Engineer: A phenylalanine sits on a strand of our target, a bacterial HicB-like antitoxin domain, with a leucine and several glutamates nearby.

The target sequence is MKHYYALFKKTDEAVEVEFPDLQGCLTFGNDWEEALENAEDALAAWLANAEPEFIKEPSKHRDLEHLSSGELVPILVDENIMTSYRKLKRFNVIFPAEVLKQIDKFRKKKGLKRSTFLQKAAEEYLQQHDAGT

The starting nanobody is QVQLQESGGGLVQAGGSLRLSCAASAASISNYVMGWYRQAPGKERAAAAAAGPGGAVWAADSVKGRFTISRDNAKNTVYLQMNSLKPEDTAVYYCAARPYLTFDWDYWGQGTQVTVSS

Co-folded model of the target and the binder:
């Protein structure tokens, strides 16, 4: 299970949350429970939209203890939330006409758009071939 | 080193609206968490709203739904839109700034008076 530490600072009015490893990843809550939920959401959103070369590896608790102005809380990376935020890119493809007909027949029966069908098929193929799971 | 100057305060009747502005200079607000605090007569200064540079916003329960903080990094300015004002909102309003991860609000404006009459 992958997690990043966040600093939580409780004030009289709010709980403020900032991720030391992820520049610009921050949120707030009116209480601890809301702040925890918002932290999980903010972390997933930040990671889903970040370019991979800018994603810093999570620091260990020991390496962050010098940041004593708040409480360090481990926040889990939720892949389901990340999927809901995943950055979309448009690109063009060329398919044999007969294959595209088969795709369209199948996806229409399932109520899927072409893009959704192709995304699911590509993800399945990548998983079968161990290409980034 | 960021310097903050509030404007837009004044006298308004209950139910009315005001928009406060906080002009920043000497540094870009893009590197700061920005906030609005208020101090009512005889009370300690309390946070009313805050905004991170990435778009996260917060408002205290007492003003939630009525006050909206926003920031315009291009104009180096932070706003507080105050709607449905109540006499209890009467206070000096302060703009504040802090860097990431410190949680210490080190930079303050001089304040602007908001008075809400019934």
């Amino acid at each position: 299970m992958k997690h990043y530490y966040a600093l939580f600072k409780k004030t009289d009015e709010a709980v403020e949350v900032e991720f030391p490893d992820l520049q610009g990843c921050l949120t707030f809550g009116n209480d601890w429970e809301e702040a925890l939920e918002n932290a999980e959401d903010a972390l997933a959103a930040w990671l889903a939209n970040a370019e991979p070369e800018f994603i810093k590896e999570p620091s260990k608790h020991r390496d962050l203890e010098h940041l004593s102005s708040g409480e360090l809380v481990p926040i889990l990376v939720d892949e389901n939330i990340m999927t809901s935020y995943r950055k979309l890119k448009r690109f063009n493809v060329i398919f044999p006409a007969e294959v595209l007909k088969q795709i369209d027949k199948f996806r229409k029966k399932k109520g899927l758009k072409r893009s959704t069908f192709l995304q699911k098929a590509a993800e399945e193929y990548l998983q079968q071939h161990d290409a980034g799971t | 080193q960021v310097q903050l100057q509030e404007s837009g305060g004044g006298l308004v009747q209950a139910g009315g609206s005001l928009r406060l502005s906080c002009a920043a200079s000497a540094a870009s607000i893009s590197n700061y968490v920005m906030g609005w605090y208020r101090q009512a007569p005889g009370k300690e200064r309390a946070a009313a709203a805050a905004a991170g540079p990435g778009g996260a916003v917060w408002a205290a329960d007492s003003v939630k739904g009525r006050f909206t903080i926003s920031r315009d990094n291009a104009k180096n300015t932070v706003y507080l839109q105050m709607n449905s004002l109540k006499p209890e909102d009467t206070a000096v309003y302060y703009c504040a700034a802090r860097p990431y991860l410190t949680f210490d609000w080190d930079y303050w404006g001089q304040g602007t008076q908001v008075t809400v009459s019934s």

How do they meet?

Analyst: All structures and outcomes here come from computation, not measurement. Numbering runs sequentially along each chain, without an antibody scheme. That phenylalanine, the target's Phe28, lies against the binder's CDR2 loop, while CDR3 covers the target's Glu16 and Glu18. Each step is compared with the incumbent, the best design so far.

Engineer: What about proline in place of both Ala50 and Ala56, with serine in place of Arg98?

Analyst: Both CDR2 alanines touch the target's Phe28, Ala56 also meets Leu26, and Arg98 in CDR3 forms salt bridges with Glu16 and Glu18. The variant ranks far worse, with no reliable pose. Lost charge pairing or a backbone strained by proline could each be responsible.

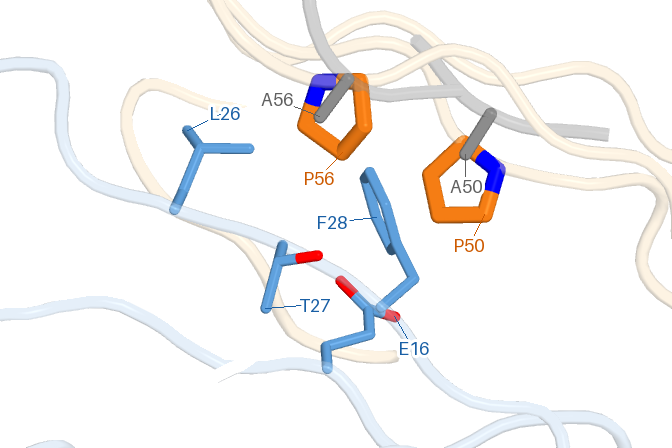
Prolines at 50 and 56 are overlaid on the earlier pose near Leu26 and Phe28, with old side chains gray, new ones orange and target residues blue. Only one of the repeated predictions is pictured each time, with dashes for its possible hydrogen bonds; the description keeps to bonds found in a majority of the models.

Engineer: And serine in place of Gly52, glycine in place of Ala56 and asparagine in place of Leu101?

Analyst: In CDR2, Gly52 grazes the target's Leu26 and Phe28, and Ala56 rests on both. Leu101 in CDR3 touches Pro20 and makes backbone hydrogen bonds to Glu18 and Ser69. Computed binding goes down sharply, and no convincing complex emerges. Thinner hydrophobic contact is a possible cause.

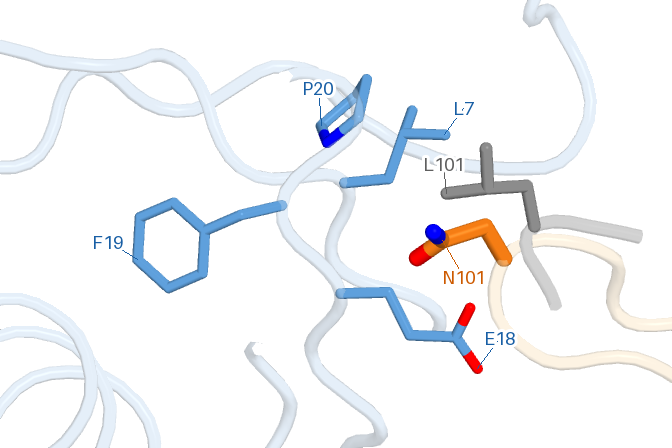
Asparagine at 101 is overlaid on the earlier pose near Leu7, Glu18 and Pro20.

Engineer: Suppose we put aspartate in place of Pro53, tryptophan in place of Leu101 and leucine in place of Phe103.

Analyst: Pro53 in CDR2 brushes the target's Leu26, Leu101 lies against Pro20, and Phe103 in CDR3 nestles among Leu7, Lys9, Glu16, Glu18 and Ser69. This is predicted to bind far worse, and its placement is uncertain. Both CDR3 side chains stay hydrophobic, so shape may matter, though the added charge is also a suspect.

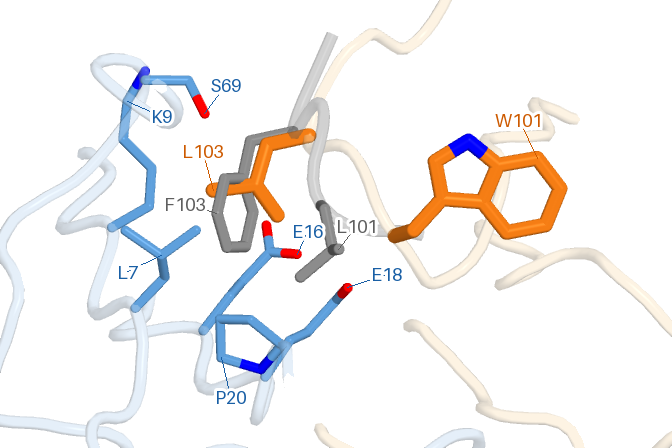
Leucine at 103 and tryptophan at 101 are overlaid on the earlier pose near Leu7, Lys9, Glu18 and Pro20.

Engineer: Within CDR3, how about isoleucine in place of Tyr100, asparagine in place of Leu101 and phenylalanine in place of Thr102?

Analyst: Tyr100 leans on the target's Glu18 and Leu26, Leu101 on Pro20, and Thr102 only skims Ser69. The set is expected to reduce affinity greatly. No dependable pose remains; changing three consecutive residues may reshape the loop that presents the backbone hydrogen bonds.

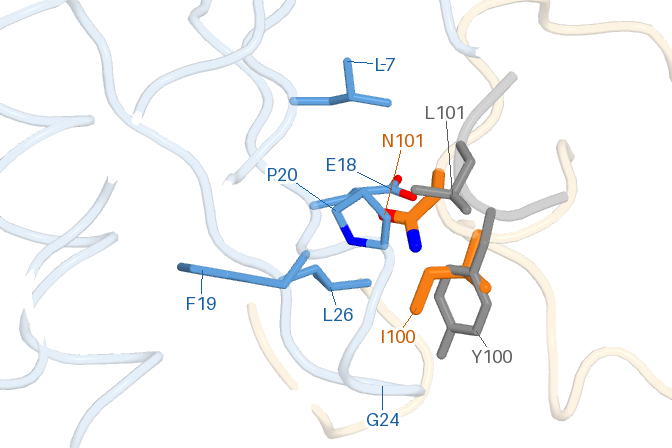
Asparagine at 101 and isoleucine at 100 are overlaid on the earlier pose near Glu18, Pro20 and Leu26.

Engineer: What does leucine in place of Gly54 do?

Analyst: This CDR2 glycine has no consistent contact with the target. The replacement ranks better and is carried forward. Leu54 reaches the target's Gly24, whose lack of a side chain probably leaves backbone surface for a nonpolar group to cover.

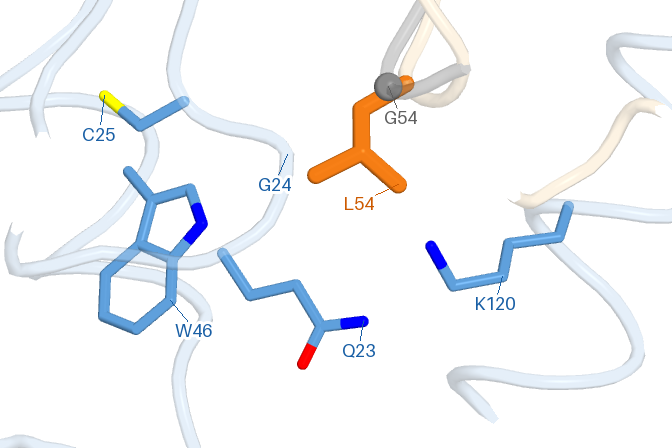
Leucine at 54 appears near Gln23, Gly24 and Trp46, with the old binder overlaid on the new pose.

Engineer: Now take glutamate in place of Ala56, valine in place of Arg98 and histidine in place of Phe103.

Analyst: Ala56 sits by the target's Leu26, Arg98 pairs with Glu16 and Glu18, and Phe103 lies between Leu7 and those glutamates. The combination is predicted to be very harmful, and no trustworthy pose results. Removing a positive charge and adding a negative one plausibly suits this acidic surface poorly, but no single replacement can be blamed.

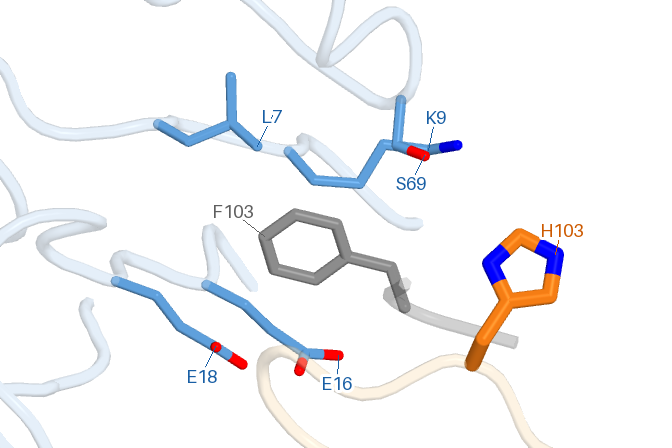
Histidine at 103 is overlaid on the earlier pose near Leu7, Lys9, Glu16 and Glu18.

Engineer: How about threonine in place of Pro53, valine in place of Trp58 and proline in place of Tyr100?

Analyst: Pro53 now rests on the target's Leu26. Trp58 in CDR2 covers Glu13, Ala14 and Phe28 and hydrogen-bonds to Asn30, while Tyr100 contacts Glu18 and Leu26. Computed binding goes up, making this the incumbent.

The pose shifts. Thr53 hydrogen-bonds to Gln23, Val58 meets Thr27 and Phe28, and Pro100 just grazes Glu18. The binder's Val33 in CDR1 gains Leu26, and its framework Tyr37 touches Glu13 and hydrogen-bonds to Glu16. Leu54 loses its hold on Gly24, and Ala56 on Leu26. Shedding two bulky rings may let the nanobody settle differently, but this step cannot apportion credit.

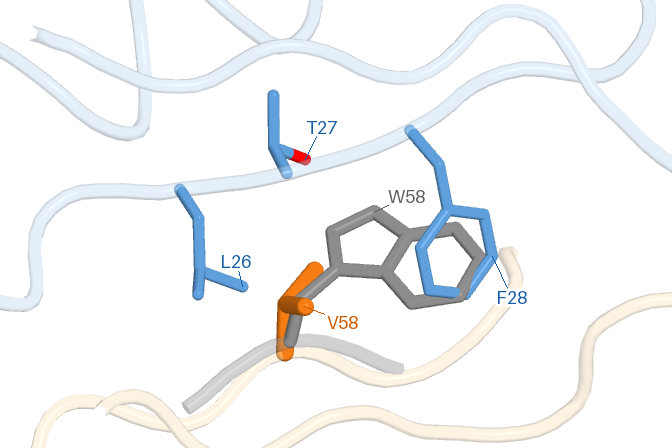
Valine at 58 appears near Leu26, Thr27 and Phe28, with the old binder overlaid on the new pose.

Engineer: What follows from alanine in place of Val33, glycine in place of Thr53 and serine in place of Leu101?

Analyst: Val33 contacts the target's Leu26, and Thr53 bonds to Gln23. Leu101 fits against Leu7, Glu18 and Pro20, keeping its backbone bonds. The design ranks far worse and cannot be placed with confidence. Each side chain shrinks, which likely weakens several contacts at once.

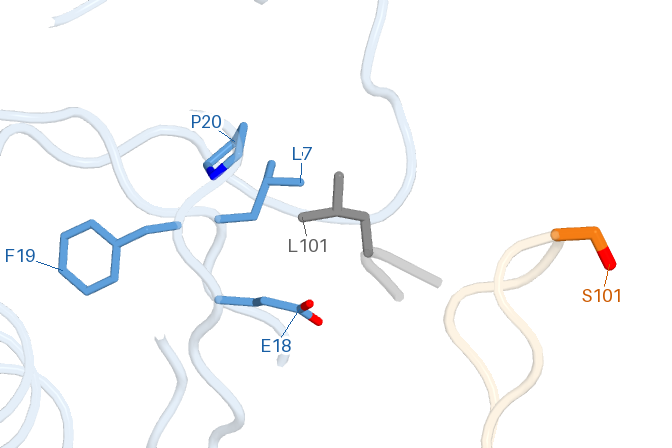
Serine at 101 is overlaid on the earlier pose near Leu7, Glu18 and Pro20.

Engineer: And leucine in place of Gly52 alone?

Analyst: Gly52 makes only glancing contact with the target's Gly24 and Leu26. A large drop in affinity is expected. Leu52 does press against Leu26, and the binder's Leu101 gains Leu67. However, framework residues Tyr37 and Arg45 lose, respectively, a contact and a salt bridge with Glu13, and Leu54 loses its contact with Gln23. A side chain here may wedge the surfaces apart.

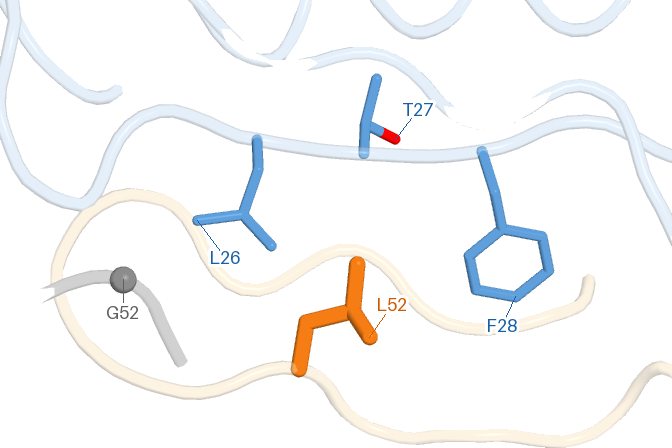
Leucine at 52 appears near Leu26, Thr27 and Phe28, with the old binder overlaid on the new pose.

Engineer: Consider proline in place of Ala51, with alanine in place of both Gly52 and Leu101.

Analyst: Ala51 and Gly52 in CDR2 lightly touch the target's Leu26, while Leu101 spans Leu7, Glu18 and Pro20. Computed binding goes down steeply, leaving no credible pose. Distortion of CDR2 and a gap where the leucine sat are both plausible explanations.

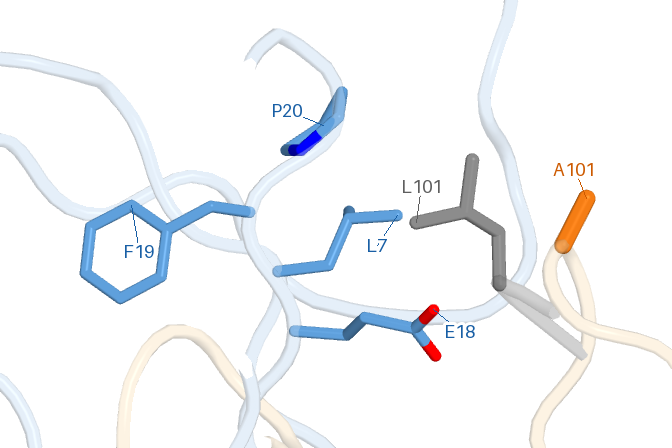
Alanine at 101 is overlaid on the earlier pose near Leu7, Glu18 and Pro20.

Engineer: What about just lysine in place of Leu101?

Analyst: The leucine lies beside the target's acidic Glu18 and nonpolar Leu7 and Pro20. Lysine is predicted to bind far worse, with no settled pose. Despite the nearby negative charge, this spot seems to want leucine's branched, nonpolar shape.

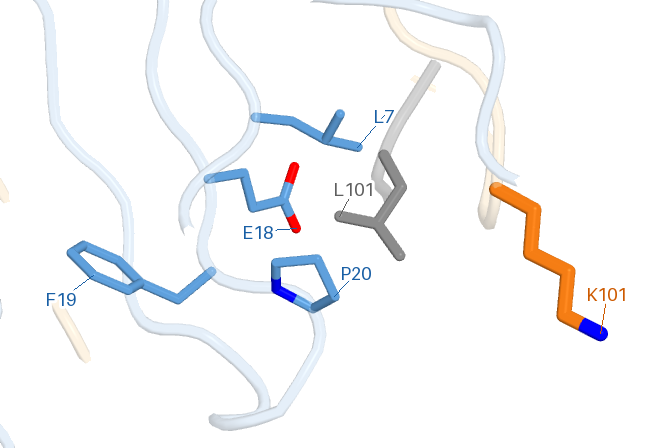
Lysine at 101 is overlaid on the earlier pose near Leu7, Glu18 and Pro20.

Engineer: And going back to tryptophan in place of Val58?

Analyst: Val58 sits against the target's Thr27 and Phe28. The reversal ranks far worse. Trp58 recovers Glu13, Ala14 and the bond to Asn30, and the pose shifts, restoring the binder's Ala47 to Glu13, Leu54 to Gly24 and Ala56 to Leu26. But Val33 loses Leu26, and Tyr37 loses Glu13 and Glu16. Valine therefore matters in this background, probably because its small size permits the shifted pose.

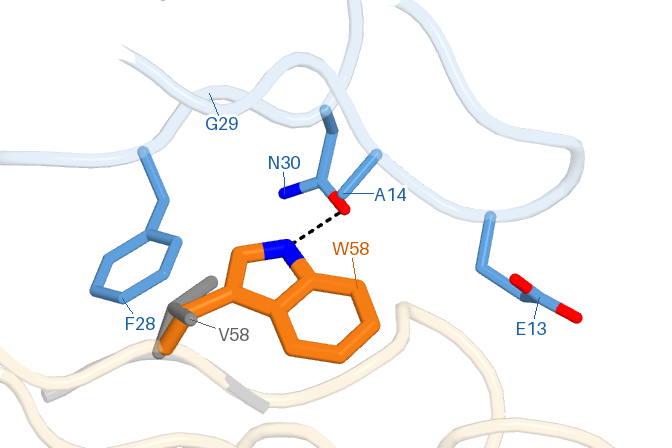
Tryptophan at 58 appears near Glu13, Ala14, Phe28 and Asn30, with the old binder overlaid on the new pose.

Engineer: How does tyrosine in place of Phe103 fare?

Analyst: The ring is surrounded by the target's Leu7, Lys9, Glu16, Val17, Glu18 and Ser69. The replacement is predicted to be severely harmful, and the binder's position becomes uncertain. Only a hydroxyl is added, which suggests a close fit with no room or bonding partner for it.

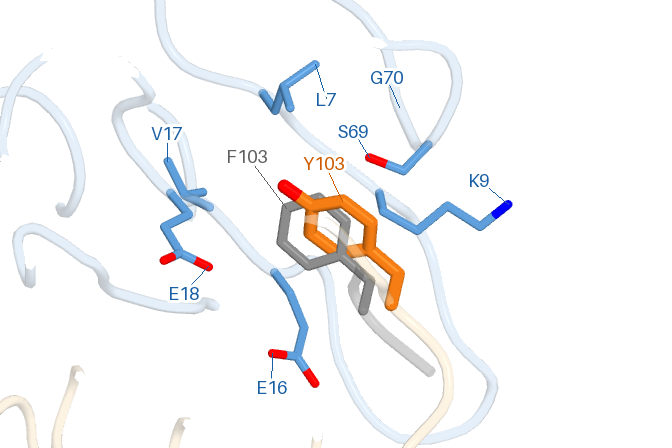
Tyrosine at 103 is overlaid on the earlier pose near Leu7, Lys9, Val17 and Ser69.

Engineer: And isoleucine in place of Phe103?

Analyst: It takes the ring out of that same cradle of target residues. This is expected to reduce affinity heavily, again without a reliable pose. Hydrophobicity alone seems insufficient, since a shorter, branched side chain cannot reproduce the ring's broad, flat face.

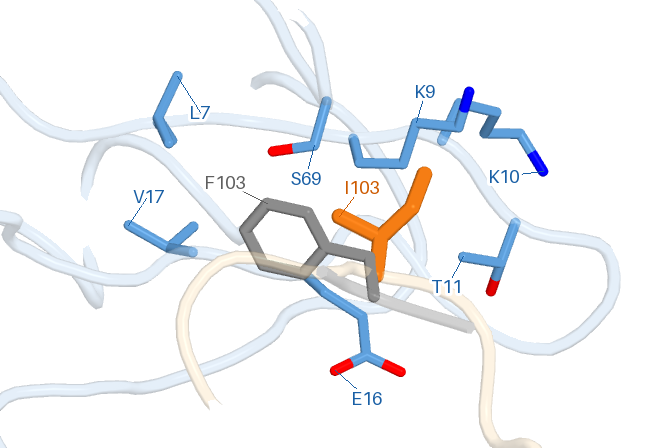
Isoleucine at 103 is overlaid on the earlier pose near Leu7, Lys9, Glu16 and Val17.

Engineer: What about returning to proline in place of Thr53?

Analyst: Thr53 hydrogen-bonds to the target's Gln23. With proline the design ranks worse, though less dramatically. Pro53 merely brushes Gly24 and cannot donate a hydrogen bond, so the polar link to Gln23 probably contributes.

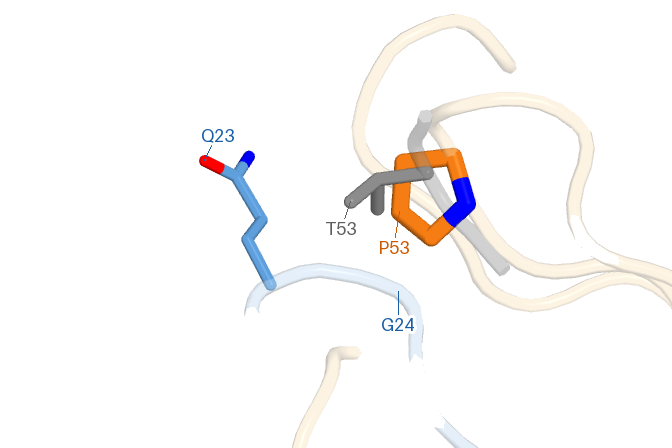
Proline at 53 appears near Gln23 and Gly24.

Engineer: Suppose we use serine in place of Ala51, asparagine in place of Ala59 and valine in place of Leu101.

Analyst: These CDR2 alanines skim the target's Leu26 and Phe28 respectively, and Leu101 covers Leu7, Glu18 and Pro20. Computed binding goes down a long way, and no clear pose emerges. Valine may be too short, although the two polar additions could also contribute.

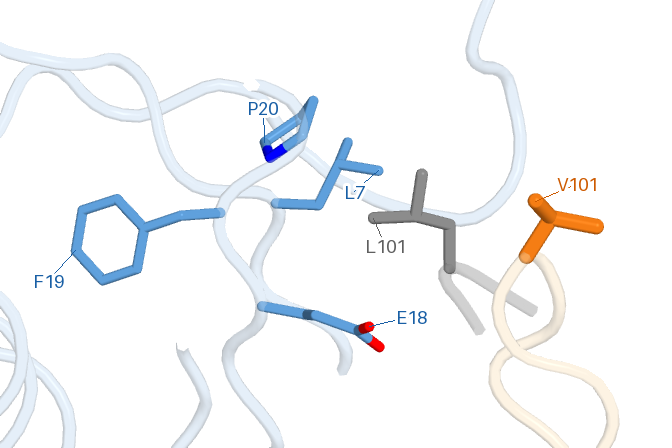
Valine at 101 is overlaid on the earlier pose near Leu7, Glu18 and Pro20.

Engineer: And valine in place of Leu54, with leucine in place of both Ala56 and Pro100?

Analyst: Leu54 rests on the target's Gln23, Ala56 grazes Gly24 and Trp46, and Pro100 hardly meets Glu18. The variant is predicted to bind far worse. Yet Val54 keeps Gln23, Leu56 gains Cys25 and Ala42, and Leu100 still skims Glu18. The contacts do not explain the drop.

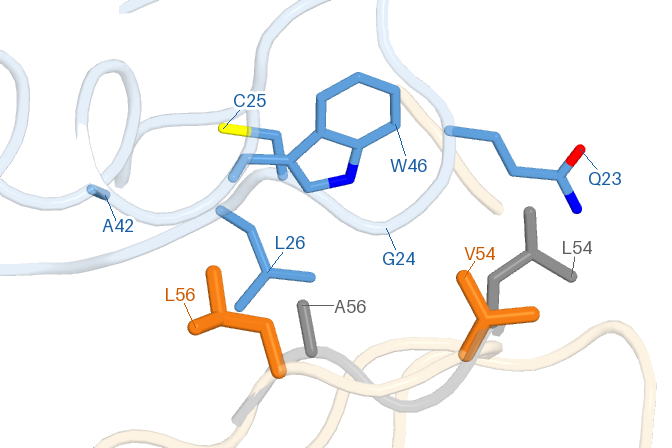
Leucine at 56 and valine at 54 appear near Gln23, Cys25, Ala42 and Trp46.

Engineer: Which design comes out best overall?

Analyst: The one carrying Thr53, Leu54, Val58 and Pro100. It ranks far better than the start, although its predicted interface is only moderately confident.

Its sequence is QVQLQESGGGLVQAGGSLRLSCAASAASISNYVMGWYRQAPGKERAAAAAAGTLGAVVAADSVKGRFTISRDNAKNTVYLQMNSLKPEDTAVYYCAARPPLTFDWDYWGQGTQVTVSS

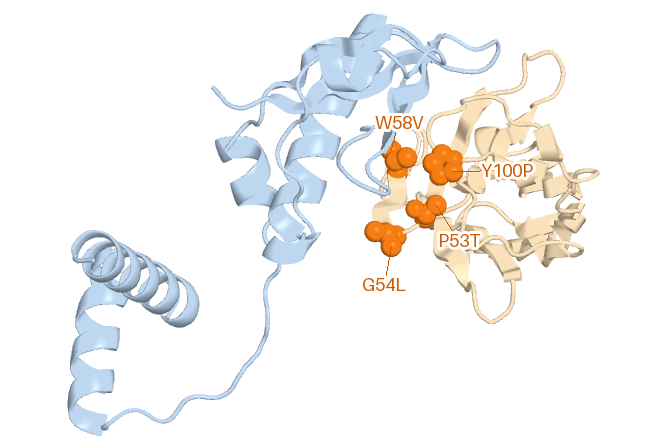
The final complex shows the target in pale blue and the binder in pale orange, with side chains that differ from the start as orange spheres.

Engineer: So what does this target want from a binder?

Analyst: In CDR3, the predictions favor phenylalanine at 103 and leucine at 101, whose backbone bonds to the target's Glu18 and Ser69. Every variant altering either ranks far worse, though only tyrosine and isoleucine at 103 and lysine at 101 are isolated.

They also favor designs with partners for the target's glutamates: Arg98 for Glu16 and Glu18, Tyr37 and Trp105 for Glu16, and Arg45 for Glu13. None is varied alone, and neither is Pro100. The binder's Asp61 sits near the target's Glu34, a possible repulsion left unexplored.

Around the target's Leu26 and Phe28, the preferred design uses small nonpolar residues: Val33, Ala47, Ala50, Val58 and Ala60. Beside Gln23, it has hydrogen-bonding threonine at 53 and leucine at 54. The predictions argue against bulk at 52 or 58, proline at 53, and even conservative changes at 103, and they suggest that a new contact helps only if it leaves the wider fit intact.